The target was an LprI family lysozyme inhibitor protein from Acidiphilium.

Target sequence: MGLKLGCAALVALAALPVTARAQTQLEMNQQAQADYTLADARLNAVYTRVMHDLAPSRRPLLIVAERDWITYRDAECAYRTSGSIGGSIHPLEVLTCRTELTRARARTLARSDCRQGDPACQ

Starting minibinder sequence: MEDLIDDFIRFVEALIKNIPNGKIVDIRMYPEDDDDNLILRIEIDGKEREYTAEEFLKILEELEKQ

Modelled complex:
């Protein structure tokens, strides 16, 4: 069964708004999820590029650093959003926090990208 | 490898535009044990699939024909 994503892509449902407030929250949550998905993919891309170009003996160090960073990201966002636990805004705040940290991490790893002459790749 | 990484980002962007938000759970790439190839793993709506570079490039090509 070959899944061609394009085959499902053009279902044009004209969705009428049910309530302005419910649609606004749904739209914000959907956009936040999409923003995070793209930010996470971009970090994955930078990490993969850096790993590919990194001297093999140094690759285990980056593996550990990124594993620890993921733990930090989750703990930091849990802390930052703890004031909204139980509220309807909480999932949006968690996604926003994760996206911010993920973009920052991608920028940090990009500075060590060998295309910029970083000695970490030697 | 750089071309495949760029193609991966194009693919992620295409999926986000074409699949309803909330159904894409995870999109991730992995280097194969061989240095110059990638495996793509996608989780949509609770279903996980893996694609070789050849396979996801064919999917990307089909998406771009629309």
């Amino acid at each position: 069964m070959g899944l061609k994503l394009g085959c499902a892509a053009l279902v044009a449902l004209a969705a009428l708004p049910v309530t302005a407030r419910a649609q606004t929250q749904l739209e914000m949550n959907q956009q936040a999820q999409a923003d995070y998905t793209l930010a996470d993919a971009r970090l994955n891309a930078v990490y993969t590029r850096v790993m590919h170009d990194l001297a093999p003996s140094r690759r285990p160090l980056l593996i550990v650093a990124e594993r620890d960073w993921i733990t930090y990201r989750d703990a930091e966002c849990a802390y930052r959003t703890s004031g909204s636990i139980g509220g309807s805004i909480h999932p949006l705040e968690v996604l926003t926090c994760r996206t911010e940290l993920t973009r920052a991490r991608a920028r940090t790893l990009a500075r060590s990208d060998c295309r910029q002459g970083d000695p970490a790749c030697q | 490898m750089e071309d495949l990484i760029d193609d991966f980002i194009r693919f992620v962007e295409a999926l986000i535009k074409n699949i309803p938000n909330g159904k894409i759970v995870d999109i991730r790439m992995y280097p194969e044990d061989d240095d110059d190839n990638l495996i793509l793993r996608i989780e949509i709506d609770g279903k996980e699939r893996e694609y070789t570079a050849e396979e996801f490039l064919k999917i990307l090509e089909e998406l771009e024909k629309q």

All structures and effects reported here were computed rather than measured, so every statement about binding is a prediction.

The first variant combined Val12→Ile + Ile44→Arg + Ile59→His. Val12, in the binder's first helix, rested against the target's Leu38 and Ala41, while neither isoleucine made lasting contact with the target. With these mutations included, the binder was predicted to fall far short of the starting design, which remained the baseline. It could not be placed reliably on the target. Crowding at position 12 or disruption of the binder's fold by the polar replacements could have been responsible.

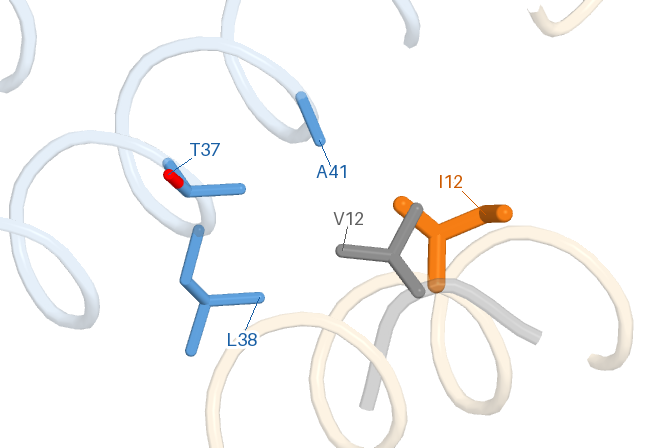
Val12→Ile overlaid on the baseline pose near target Thr37, Leu38 and Ala41, with the old side chain gray, the new one orange and target residues blue. These views use one predicted model apiece and draw its polar contacts as dashes; the discussion ignores those that don't recur across predictions.

Next came Ile5→Tyr + Asn21→Pro + Met29→Leu. Ile5, in the first helix, lay against target Ala45 and Arg49, and the loop residue Asn21 touched Gln30. Met29, in the first strand, contacted target Asn44, Ala45 and Thr48, with a backbone hydrogen bond to Asn44. Applied to the baseline, the set favored predicted binding and was carried forward. Tyr5 added target Thr48 to its neighbors, Pro21 added Gln33 and Ala34, and Leu29 made backbone hydrogen bonds to both Asn44 and Thr48. Broader coverage of the target helix apparently outweighed the loss of salt bridges from binder Glu2 and Asp6, though no single mutation could be credited.

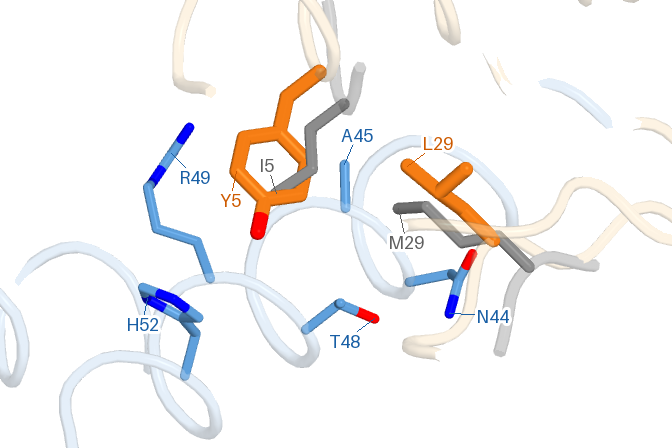
Ile5→Tyr and Met29→Leu beside target Asn44, Ala45, Thr48, Arg49 and His52.

Arg28→Met altered a first-strand residue that formed a salt bridge with target Asp40. Swapping it in left a much weaker predicted binder, and the baseline stood. Methionine only grazed target Asn44. It is long and flexible like arginine but uncharged, which suggested that the charge pairing was what mattered here.

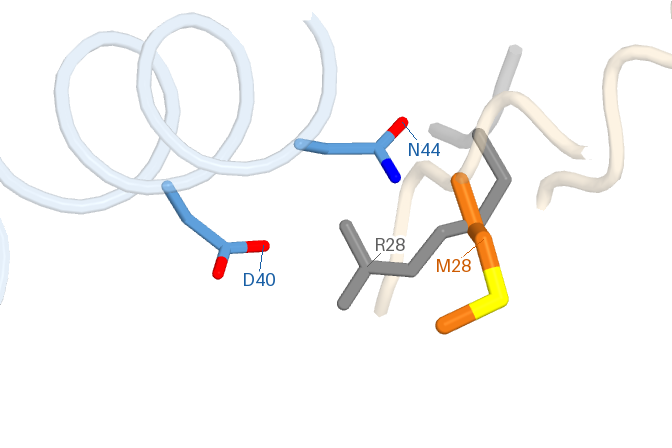
Arg28→Met beside target Asp40 and Asn44.

Leu29→Glu changed the binder residue whose backbone bonded to target Asn44 and Thr48. It pushed predicted binding sharply downward and was dropped. No dependable pose emerged. Glutamate has the same backbone groups as leucine, so the likely problem was its side chain, since a charge is costly to shield from water at an interface.

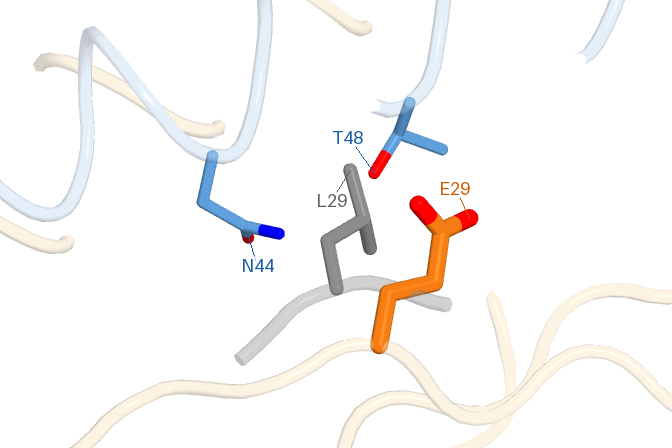
Leu29→Glu overlaid on the baseline pose near target Asn44 and Thr48.

In Phe8→Met + Glu13→Ile + Asp26→Ile, the first-helix residue Phe8 had covered target Ala41 and Ala45, and Glu13 had touched Leu38 while pairing with Arg42. Asp26, in the first strand, had sat near the like-charged Asp40 of the target. The combination was expected to weaken binding greatly and was not kept. The docking became uncertain. Any relief of charge repulsion was probably outweighed by losing the aromatic ring, the salt bridge or both.

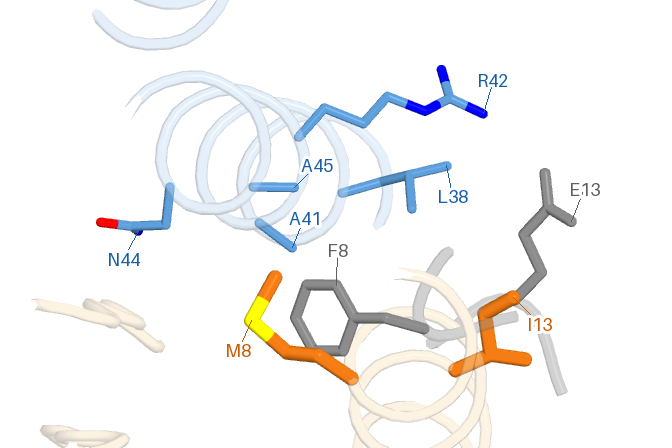
Phe8→Met and Glu13→Ile near target Leu38, Ala41, Arg42 and Ala45.

Another variant carried Tyr5→Phe + Asp35→Asn + Asp36→Glu. Tyr5 lay across target Ala45, Thr48 and Arg49, and both aspartates just brushed His52. With these in place, the binder was predicted to underperform the baseline, which was retained. Phe5 kept the tyrosine's neighbors, Asn35 lightly touched target His52 and Arg59, and Glu36 had no steady partner. The missing hydroxyl or the lost charge at position 35 may have mattered, but the contacts gave no clear explanation.

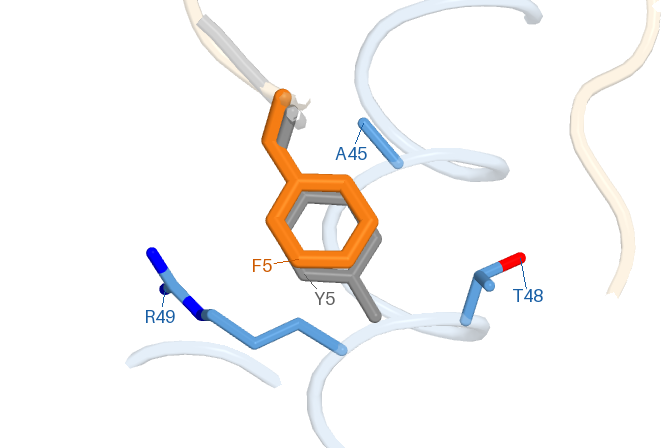
Tyr5→Phe near target Ala45, Thr48 and Arg49, with the old binder overlaid on the new pose.

Tyr5→Lys + Glu13→Ala + Asp26→Met replaced the ring beside target Arg49, the partner of Arg42 and the acid near Asp40. Applied to the baseline, it strongly disfavored predicted binding and was set aside. The binder found no trustworthy position. Lysine would have brought a positive charge toward Arg49, and alanine could not pair with Arg42, so either might have contributed.

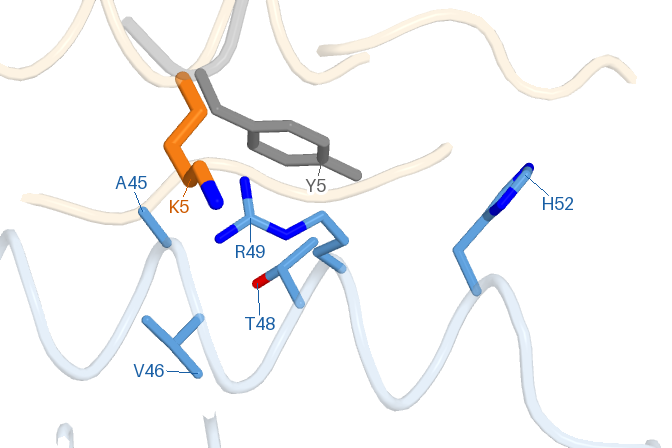
Tyr5→Lys overlaid on the baseline pose near target Ala45, Thr48, Arg49 and His52.

Tyr5→Ala + Arg28→Glu + Leu29→Arg changed the binder residues facing target Arg49, Asp40 and Asn44, respectively. Swapping them in gave a far weaker predicted binder, so the baseline held. The pose was again unresolved. Reversing the charge at position 28 would have turned attraction to Asp40 into repulsion, though the small alanine and the new arginine were also plausible causes.

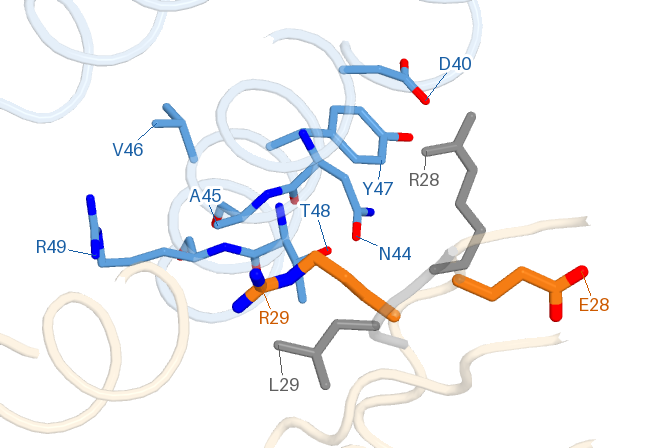
Leu29→Arg and Arg28→Glu overlaid on the baseline pose near target Asp40, Asn44 and Thr48.

Tyr5→Arg was then tried alone, at the binder's contact with target Ala45, Thr48 and Arg49. It drove predicted binding steeply downward and was discarded. No reliable complex formed in the prediction. Isoleucine, tyrosine and phenylalanine had all been compatible with a defined pose, suggesting that this patch suited a bulky, uncharged side chain rather than a positive charge next to Arg49.

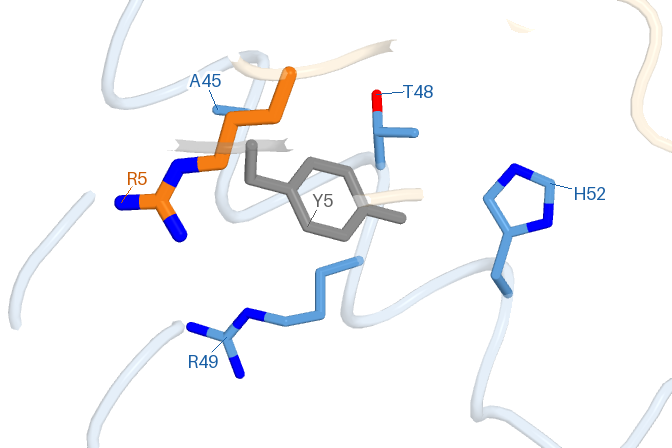
Arg in place of Tyr5 beside target Ala45, Thr48, Arg49 and His52.

The variant Phe8→Met + Ile16→Val + Ile24→Val followed. Phe8 covered target Ala41 and Ala45, Ile16 met Ala34 and Thr37 from the same binder helix, and the loop residue Ile24 skimmed Thr37. The set was expected to weaken binding severely and was left behind. Its placement was uncertain. All the replacements were smaller, so together they may have left gaps against the target or within the binder.

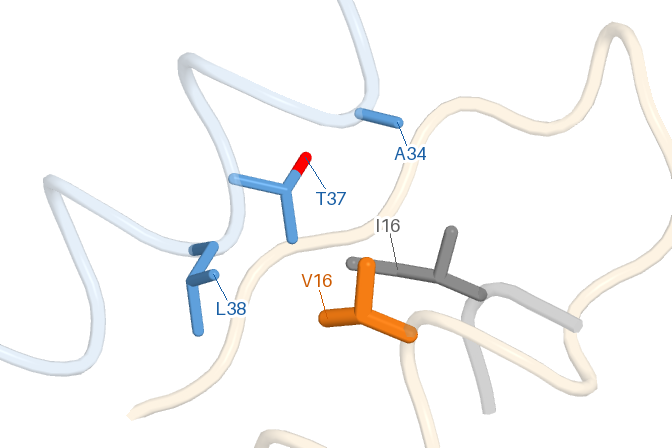
Ile16→Val beside target Ala34, Thr37 and Leu38.

Ile27→Val removed a methyl group from a first-strand residue in faint contact with target Thr37 and Asn44. With it included, the binder was predicted to outbind the baseline, and the mutation was adopted. Val27 kept only the light touch on Asn44, while binder Asp36 settled against target His52. The smaller side chain may have let the strands seat differently, but the contacts did not establish why it helped.

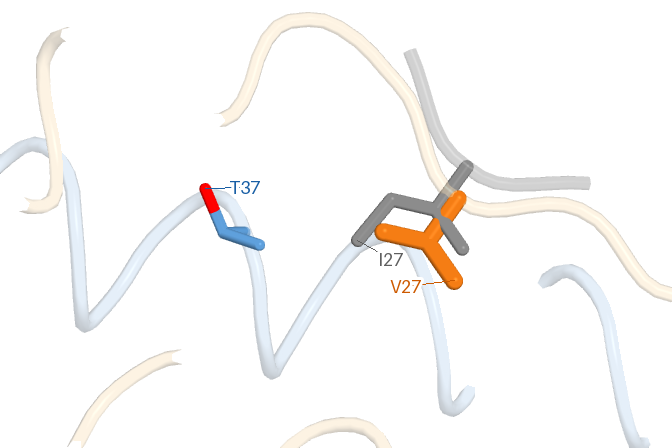
Ile27→Val beside target Thr37.

Val25→Leu enlarged a first-strand residue that had no steady contact with the target. Applied to the baseline, it was about neutral for predicted binding and was not kept. Leu25 likewise stayed clear of the target, which probably explained the tolerance. Binder Asp36 lost its packing against target His52 at no evident cost.

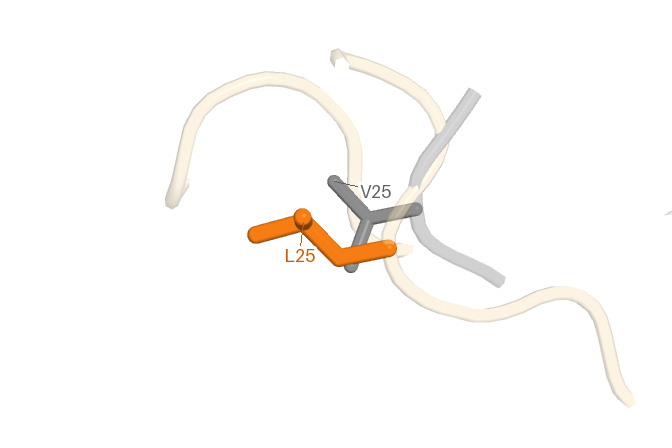
Val25→Leu, with no target residue close enough to be drawn.

Asp36→Asn neutralized a second-strand residue that leaned on target His52 and hydrogen bonded to it. Swapping it in left a roughly equal predicted binder, and Asp36 stayed. Asparagine gave up the packing but preserved the hydrogen bond, as an amide can, so the charge here seemed dispensable.

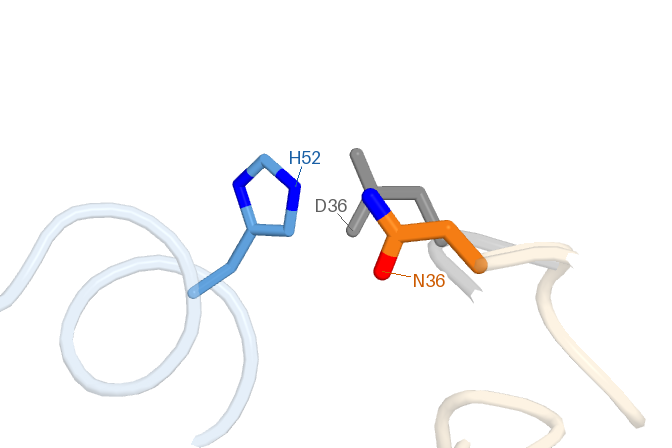
Asp36→Asn beside target His52.

Glu2→Trp + Pro21→His + Arg28→Asn came next. Glu2, near the binder's N terminus, scarcely reached target Arg115, whereas Pro21 nestled against Gln30, Gln33 and Ala34, and Arg28 paired with Asp40. The trio pushed predicted binding far downward and was rejected. No pose could be assigned with confidence. Losing the salt bridge may have been enough, as with methionine earlier, so little could be concluded about the other mutations.

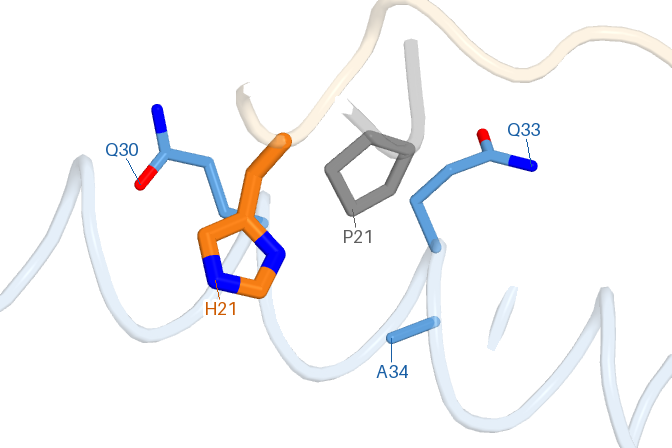
Pro21→His beside target Gln30, Gln33 and Ala34.

Pro31→Trp put a large ring on the binder's first strand, where proline had made only glancing contact with target Thr48. It was expected to improve binding and joined the baseline. Trp31 lay against target His52. Binder Asp35 took over from Asp36 in packing against that histidine and also formed a salt bridge with target Arg59. The gain probably reflected both the broad indole surface and the newly engaged loop.

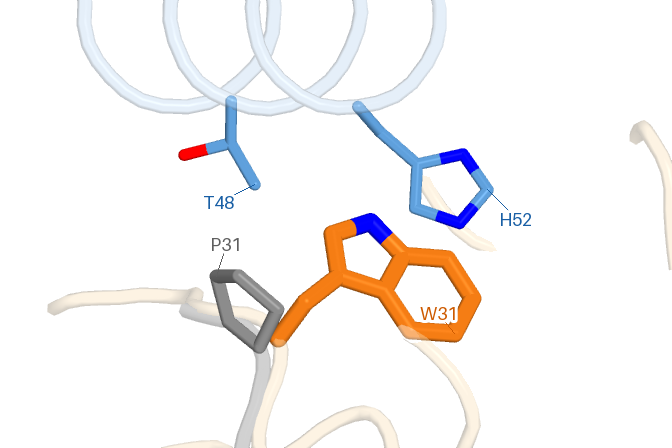
Pro31→Trp beside target Thr48 and His52.

Trp31→Phe placed a smaller aromatic ring at that contact with target His52. With it included, the binder was predicted to trail the baseline by a wide margin, and tryptophan was retained. Phe31 touched target Thr48 as well as His52, but the binder's pose shifted. Aromatic character alone seemed insufficient, and the indole's size or shape may have been needed to hold the favorable arrangement.

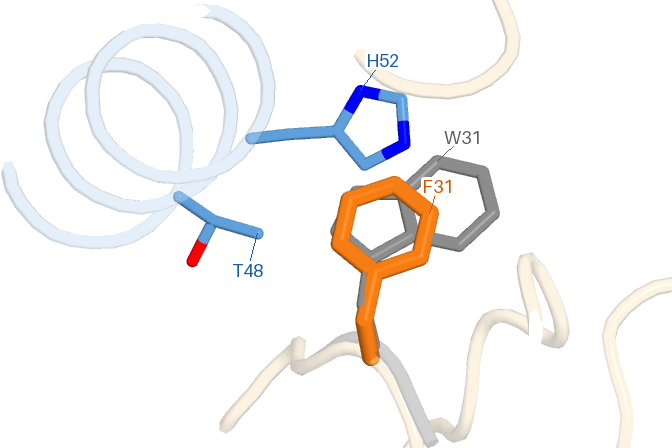
Trp31→Phe beside target Thr48 and His52.

Phe8→Arg + Val12→Ile + Leu29→Phe altered the binder residues around target Ala41, Ala45 and Leu38, along with the one bonded to Asn44 and Thr48. Applied to the baseline, it heavily disfavored predicted binding and was dropped. The docking was unreliable. Arginine would have put a charge over a nonpolar patch, and the other, larger replacements may have crowded the interface.

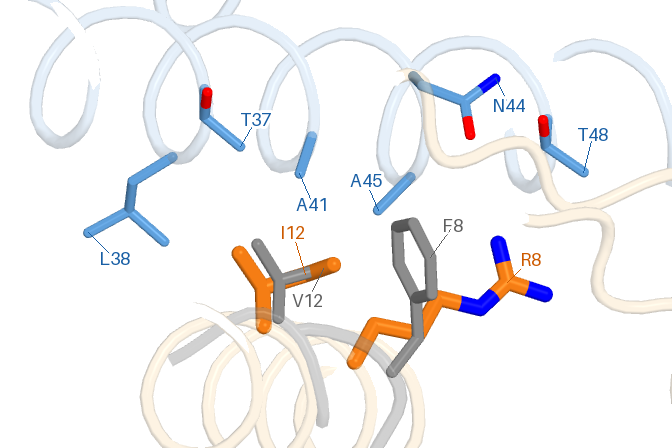
Phe8→Arg and Val12→Ile overlaid on the baseline pose near target Leu38, Ala41 and Ala45.

In Phe8→Leu + Pro21→Ala + Val27→Ile, Phe8 had covered target Ala41 and Ala45, Pro21 had met Gln30, Gln33 and Ala34, and Val27 had grazed Asn44. Swapping in the set left a much weaker predicted binder, and the baseline was unchanged. No well-defined pose remained. Ile27 had supported a pose before, which pointed more toward the loss of the flat phenyl ring or the rigid proline.

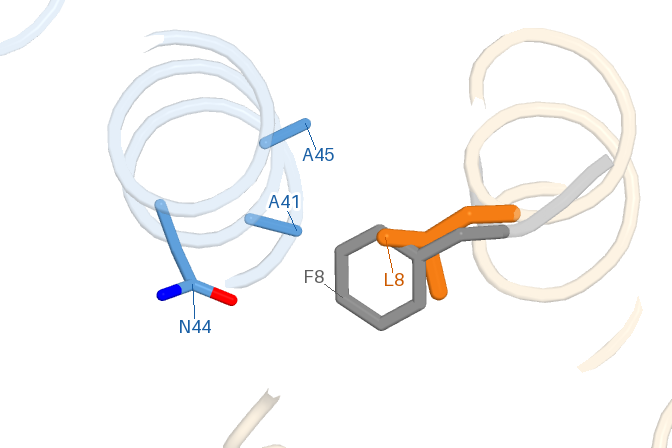
Phe8→Leu overlaid on the baseline pose near target Ala41, Asn44 and Ala45.

The best design overall carried Ile5→Tyr + Asn21→Pro + Ile27→Val + Met29→Leu + Pro31→Trp. It had a confidently modelled interface and was predicted to bind far better than the starting design.

Final sequence: MEDLYDDFIRFVEALIKNIPPGKIVDVRLYWEDDDDNLILRIEIDGKEREYTAEEFLKILEELEKQ

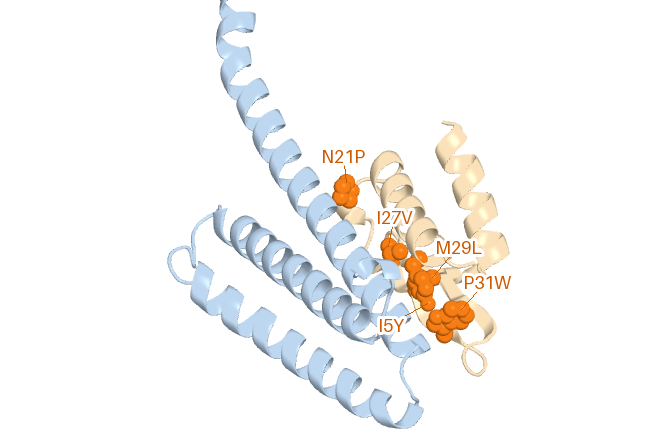
The final complex, with the target pale blue, the binder pale orange and the side chains that differ from the start shown as orange spheres.

The predictions favored a binder that covered the target's helical face from Gln30 to His52 with closely fitted, uncharged side chains. Binder Phe8, Ile9, Val12 and Ile16 supplied the nonpolar surface over target Ala34, Thr37, Leu38, Ala41 and Ala45, with Pro21 near Gln30 and Tyr5 against Thr48 and Arg49. Support for these choices came mostly from contacts and combined mutations, and Ile9 was never varied. Single mutations gave firmer evidence for arginine at binder position 28 opposite target Asp40, tryptophan at 31 against His52, valine over isoleucine at 27, and leucine over glutamate at 29, where the backbone bonded to Asn44 and Thr48. Binder Glu13 and Asp35 added salt bridges to target Arg42 and Arg59, while positions 25 and 36 each tolerated a conservative change.

The predictions argued against a positive charge at binder position 5, a charged side chain at 29, removing the charge at 28 and shrinking the ring at 31. Every variant that replaced Phe8 also fared far worse, although always in the company of other mutations.